# Shaping a minibinder for a plant thioredoxin domain

A tryptophan sits in a loop right beside a cysteine at one end of this binding site, which continues along a strand and across a largely hydrophobic helix face. The target is a thioredoxin domain-containing protein from Pentapetalae, possibly just one domain of it, and the binder has 78 residues.

Target sequence: MESNLEEGIKSKVLNVDSVESWDSCFNQATSQGSPIVVHFTASWCMPSVAMNPIFEELASTYTDVLFLTVDVDEIKVN

Starting binder: MKKKFKKSEIIFLFPNGEEIYLIFESSKEGLEEQREELEVKIIRKGKRIFKLTFNEEDLEEAIFVTKKLLILILEEAN

All structures and binding changes here come from computation, not from laboratory measurement.

At the start, the binder's first strand pairs with the target strand running from I36 to F40. Binder F5 rests against that tryptophan, target W44, while the binder's helix covers target M51, I54, L58 and Y62. Each step makes several binder substitutions at once and is compared with the working design, the best one so far, so individual effects can only be inferred.

## 1. P15Y/N78Q

This pair is predicted to improve binding and becomes the working design. Proline at the end of the binder strand lay against target G33, S34 and P35. Tyrosine reaches target F26 and forms a backbone hydrogen bond with target I36, plausibly helped by the backbone NH that proline lacks. Q78 settles against target Y62, which asparagine only grazed. The strand pairing also changes, with binder I11 replacing E9 as the backbone partner of target F40.

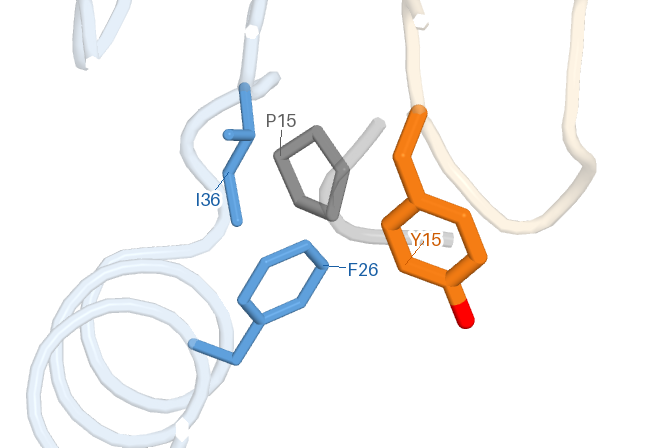
P15Y near target F26 and I36, with the old binder laid onto the new pose; the old side chain is gray, the new one orange and target residues blue. Only one of the repeated predictions is pictured each time, with dashes for its possible hydrogen bonds; only those that persist from model to model count as bonds in the text.

## 2. E9V/L59V/I63R

The variant ranks far lower and is dropped. V9 meets target P47, S48 and M51, V59 has no lasting contact, and R63 moves from target P47 to A50, M51 and I54. The binder repositions, with its I10 leaving target P47 and M51 and taking over the bond to target F40. The new contacts apparently cannot repay this disturbance of the strand.

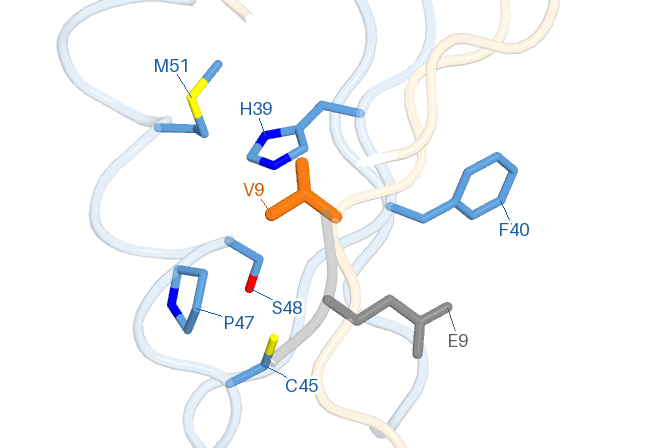
E9V with target H39, F40, C45, P47, S48 and M51.

## 3. E9D/I10K/K67R

These substitutions are predicted to impair binding and are not kept. D9 hydrogen-bonds to target H39 and S48, and R67 adds a salt bridge to target E57. However, K10 abandons target P47 and M51, a nonpolar patch well suited to isoleucine, and displaces binder I11 as the partner of target F40. Attractive polar contacts can evidently accompany a less favorable alignment.

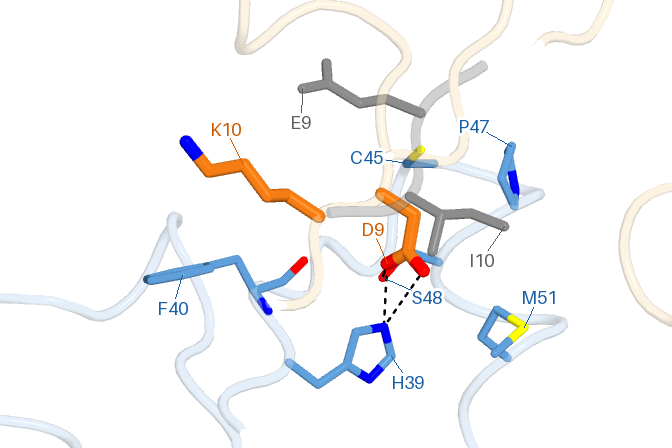
E9D and I10K with target H39, F40, C45, P47, S48 and M51.

## 4. L13F/K67E/L70E/L74F

The working design stays, as this set is predicted to bind much worse. No reliable placement emerges, so only the old contacts offer clues. Binder L13 lay against target V38, K67 against I54, and both L70 and L74 against L58. Glutamate at 70 would put charge on a hydrophobic surface, and the phenylalanines may crowd spaces that leucine fits.

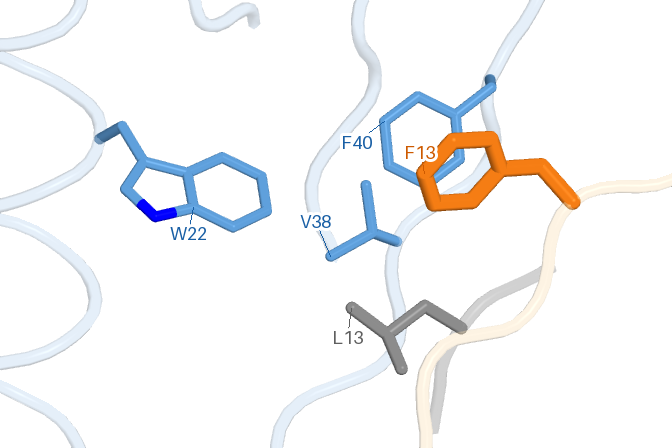
L13F with target W22, V38 and F40, the variant laid onto the earlier design's pose.

## 5. S8A/F12L/L13T/E75R

Binding is predicted to diminish sharply, and the set is discarded. Binder F12 spanned target H39, M51 and F55, whereas leucine meets V37. T13 bonds to the backbone of target I36 instead of V38, suggesting that the strand has slipped. R75 loses glutamate's hydrogen bond to target Y62, while A8 makes contact with target C45.

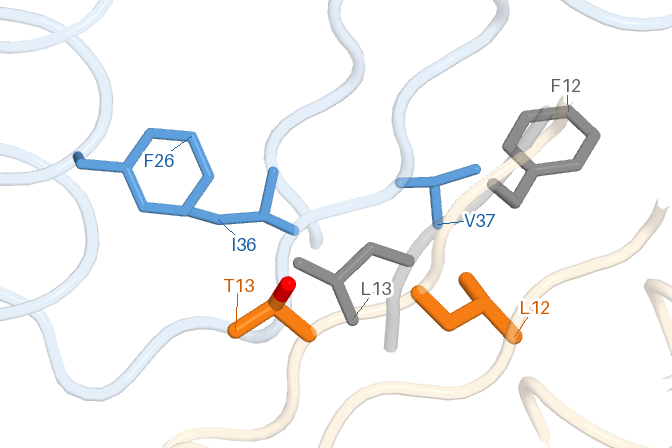
L13T and F12L with target F26, I36 and V37, the old binder laid onto the new pose.

## 6. K3R/I10V/F24L/L74K

This combination ranks far lower and is set aside, with no trustworthy pose. Previously, binder K3 touched target W44, and I10 and F24 both met target P47. The likeliest culprit is L74K, which offers a charged group to the hydrophobic pocket formed by target L58, Y62, V65 and F67.

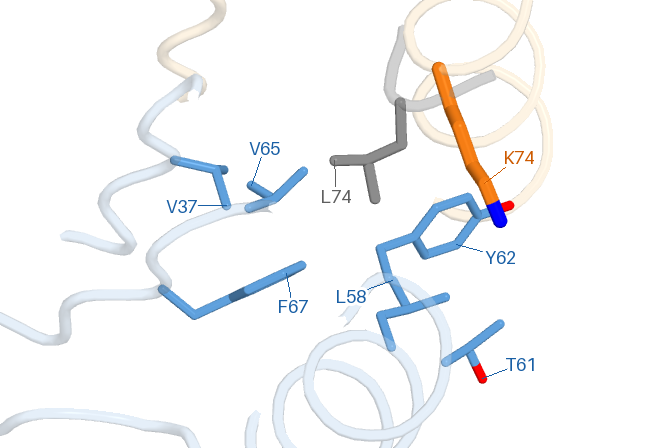
L74K with target V37, L58, T61, Y62, V65 and F67, the variant laid onto the earlier design's pose.

## 7. L59I/L70M/L74G/Q78E

A large predicted loss of binding rules these out. The complex is too uncertain to read, but glycine would empty the pocket that binder L74 filled and could loosen the helix. The other substitutions alter contacts with target L58 (position 70) and Y62 (position 78), plus a marginal one with M46 and P47 (position 59).

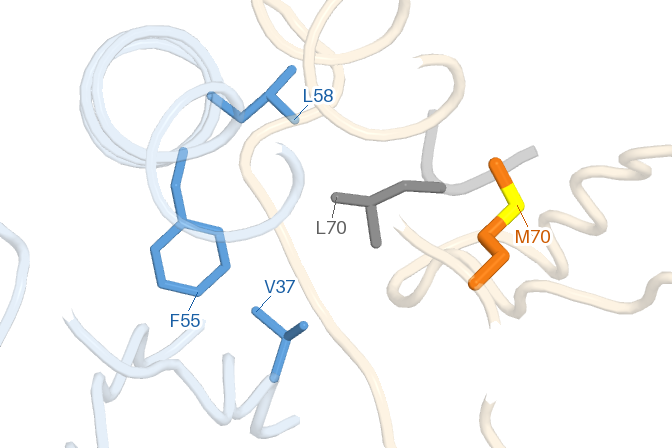
L70M with target V37, F55 and L58, the variant laid onto the earlier design's pose.

## 8. N16D/I63T/L74M

The trio is predicted to destabilize the complex and is not adopted. D16 stays against target P35, and T63 trades target P47 for A50. M74 keeps most of leucine's pocket, exchanging target V65 for V37, while binder I10 loses target M51. Flexible methionine may fit less snugly, though the smaller, more polar residue at 63 could equally be responsible.

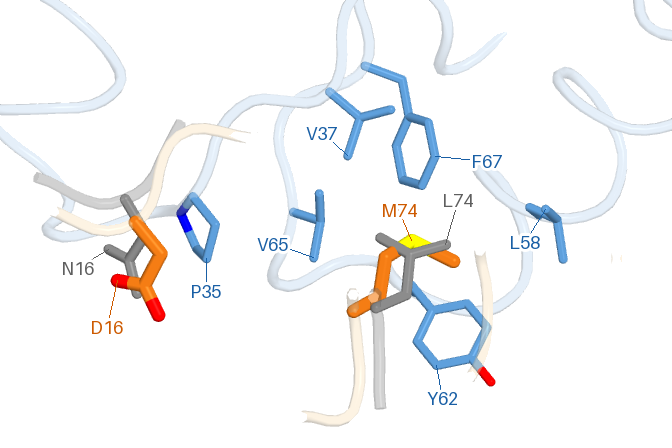
L74M and N16D with target P35, V37, L58, Y62, V65 and F67.

## 9. K2Y/Y15R/N16S

The result ranks lower, leaving the working design unchanged. Position 2 moves from target W44 to F40, and S16 remains on target P35. R15 retains target F26 and the backbone bond to I36, and also touches that isoleucine's side chain. The contacts do not explain the decline, although tyrosine's ring may suit F26 better than arginine does.

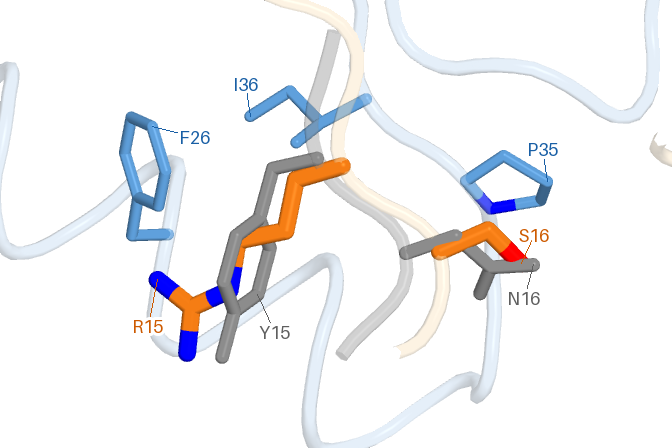
Y15R and N16S with target F26, P35 and I36.

## 10. K3H/E9N/K67L

This variant is predicted to bind worse and goes no further. N9 hydrogen-bonds to target H39 and L67 extends to target L58, but H3 loses target W44. As in steps 2 and 3, the binder moves, and its position 10 leaves target P47 and M51 to pair with F40. That arrangement again looks unfavorable.

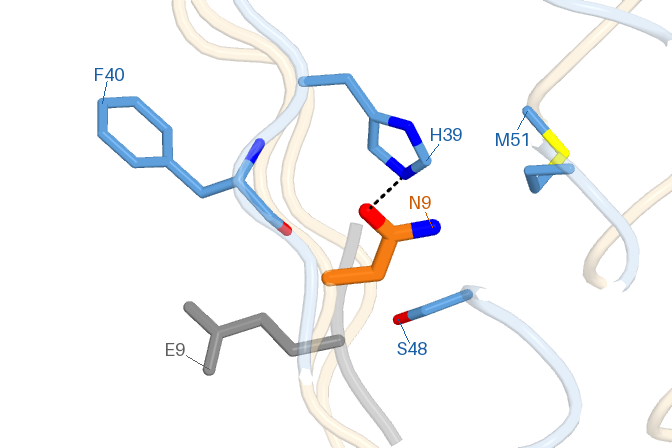
E9N with target H39, F40, S48 and M51, the old binder laid onto the new pose.

## 11. E9Q/L70F/Q78N

These changes are predicted to boost binding and form the new working design. Leucine at 70 reached only target L58, while phenylalanine also reaches V37 and F55, probably filling the hydrophobic groove between the target's strand and helix. Q9 forms a backbone hydrogen bond with target S48 without upsetting the strand pairing. Position 78 returns to asparagine and still meets target Y62, and binder F5 gains target F40 and T41.

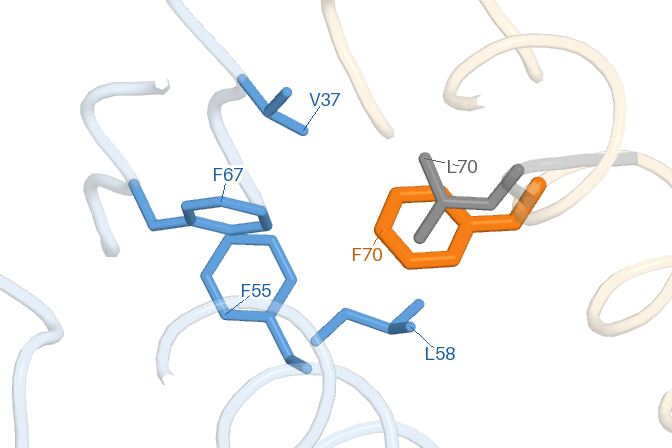
L70F with target V37, F55, L58 and F67.

## 12. K6E/L13I/F24D/K67I

The set ranks far lower, yields no dependable pose and is rejected. Binder K6 had only skimmed the target, but L13 lay against target V38, F24 against P47 and K67 against M51. Aspartate at 24 replaces a nonpolar contact with charge and could also disturb the binder's fold. Even isoleucine at 13 may matter, since it branches closer to the backbone than leucine.

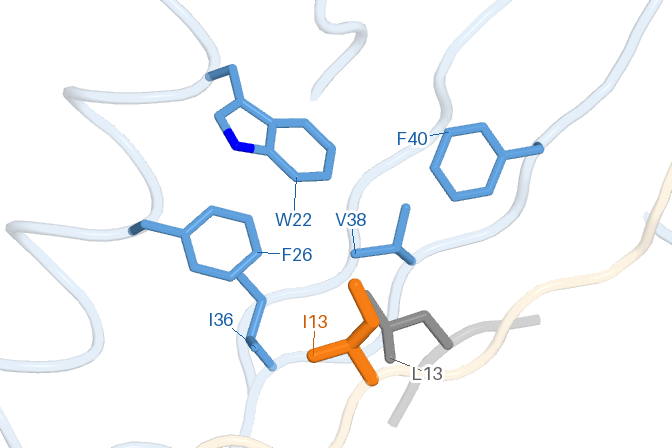
L13I with target W22, F26, I36, V38 and F40.

## 13. Q9P/Y15R

Together these are predicted to impair binding severely, and neither is kept. P9 touches target C45 but loses the backbone bond to S48, possibly because proline cannot donate one and restricts the loop. R15 no longer holds target F26 or I36. Because it kept both in step 9, the proline may be unsettling the whole strand.

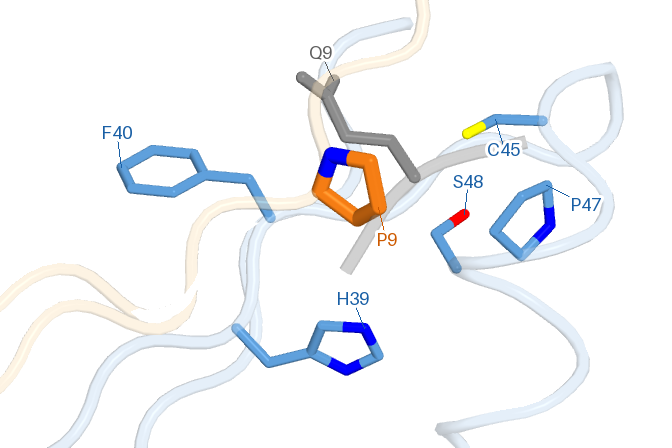
Q9P with target H39, F40, C45, P47 and S48, the old binder laid onto the new pose.

## 14. S8Y/F70Y

The pair is predicted to destabilize the complex greatly and is abandoned. No convincing binding mode remains. Tyrosine at 70 would push a hydroxyl among target V37, F55 and L58, which offer no side-chain hydrogen-bond partner. Alternatively, Y8 may be too bulky where serine just brushed target C45 and P47.

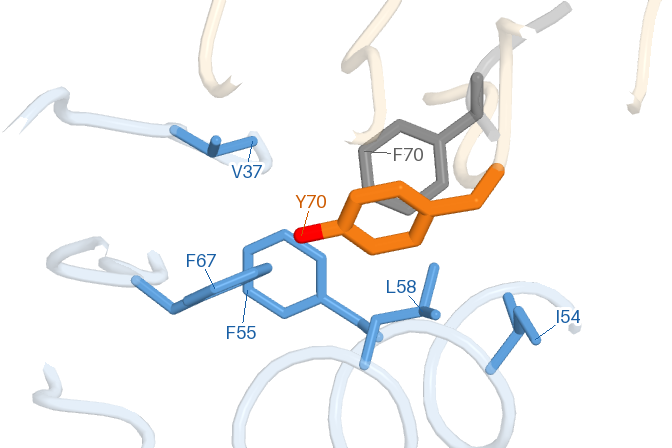
F70Y with target V37, I54, F55, L58 and F67, the variant laid onto the earlier design's pose.

## 15. F5M/I71A/N78Q

This version ranks far below the working design, which stands. Binder F5 nestled among target F40, T41, A42, W44, C45 and V72, while methionine merely grazes W44. A71 and Q78 make only faint contacts near target Y62, and binder L74 loses target L58. Since N78Q was part of the gain in step 1, the vacated aromatic pocket is the stronger suspect.

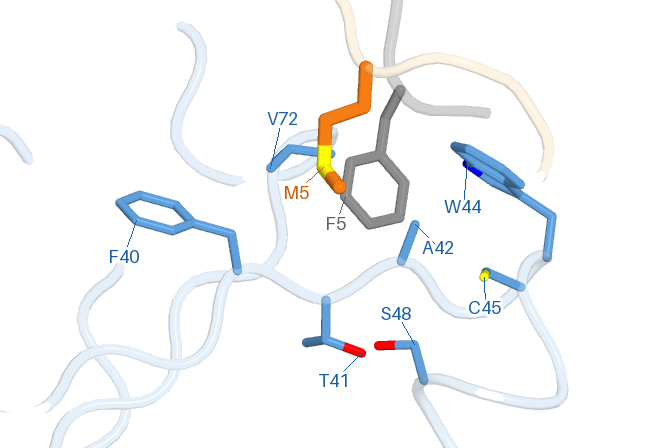
F5M with target F40, T41, A42, W44, C45, S48 and V72.

## 16. F5W/L13R/L74Y

Predicted binding is much worse, so none of these carries forward. W5 hardly reaches target W44, suggesting that the pocket needs phenylalanine's size as well as a ring. R13 switches its backbone bond from target V38 to I36 as the binder slides. Y74 hydrogen-bonds to target D64 but gives up L58 and F67, exchanging hydrophobic burial for a polar contact.

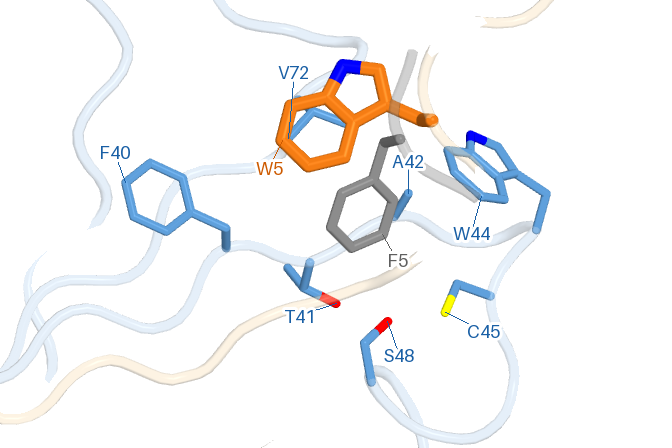
F5W with target F40, T41, A42, W44, C45, S48 and V72.

## 17. K6Q/F24L/S26K/A77M

This set is predicted to improve binding and becomes the working design. M77 reaches target P35, where alanine made no lasting contact, plausibly extending the hydrophobic interface. Q6 remains peripheral, K26 stays off the target, and L24 touches target P47 more lightly than phenylalanine did. Binder K7, L13 and L59 gain target W44, W22 and P47, respectively, so the benefit may be partly indirect.

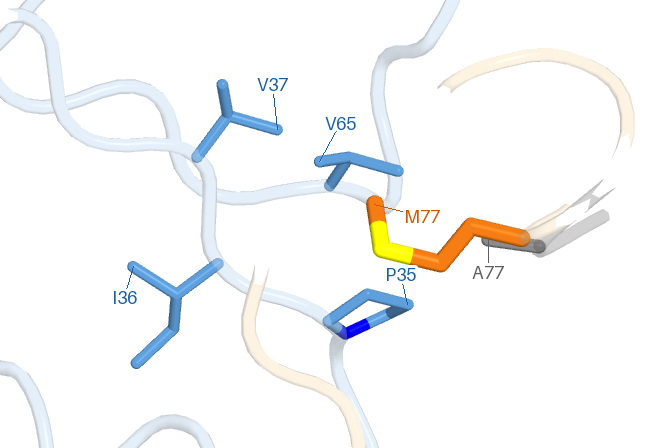
A77M with target P35, I36, V37 and V65.

## What this target wants

The best design overall comes from step 17 and carries K6Q/E9Q/P15Y/F24L/S26K/L70F/A77M. It ranks far higher than the starting binder, and its predicted interface is confident.

Final binder: MKKKFQKSQIIFLFYNGEEIYLILEKSKEGLEEQREELEVKIIRKGKRIFKLTFNEEDLEEAIFVTKKLFILILEEMN

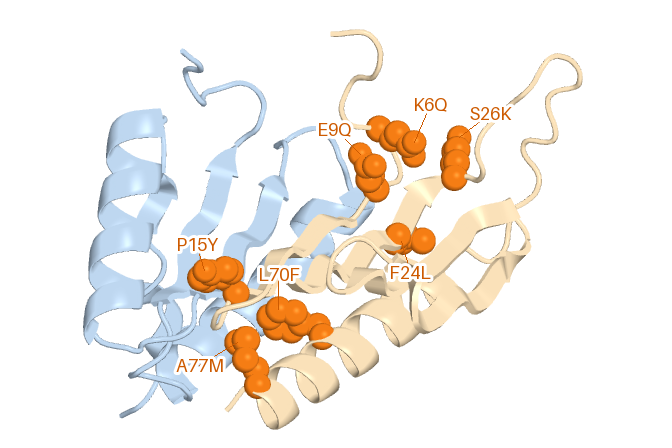
The whole final complex, with the target pale blue, the binder pale orange and side chains that differ from the start as orange spheres.

The predictions favor a binder strand whose I11, L13 and Y15 form backbone bonds with target F40, V38 and I36. Along it, they favor isoleucine at 10 against target P47 and M51, phenylalanine at 12 against H39, M51 and F55, leucine at 13 against W22 and V38, and tyrosine at 15 against F26. Just before it, phenylalanine at 5 fills the pocket beside target W44, and glutamine suits position 9.

On the binder's helix, the preferred side chains are hydrophobic: phenylalanine at 70 against target V37, F55 and L58, leucine at 74 against L58, Y62 and F67, and methionine at 77 against P35.

Every variant replacing binder F5, I10, F12, L13 or L74 ranks lower, though always with other substitutions present. The predictions argue against charges or hydroxyls at 70 and 74, proline at 9, and extra polar contacts that come at the cost of strand alignment or hydrophobic packing.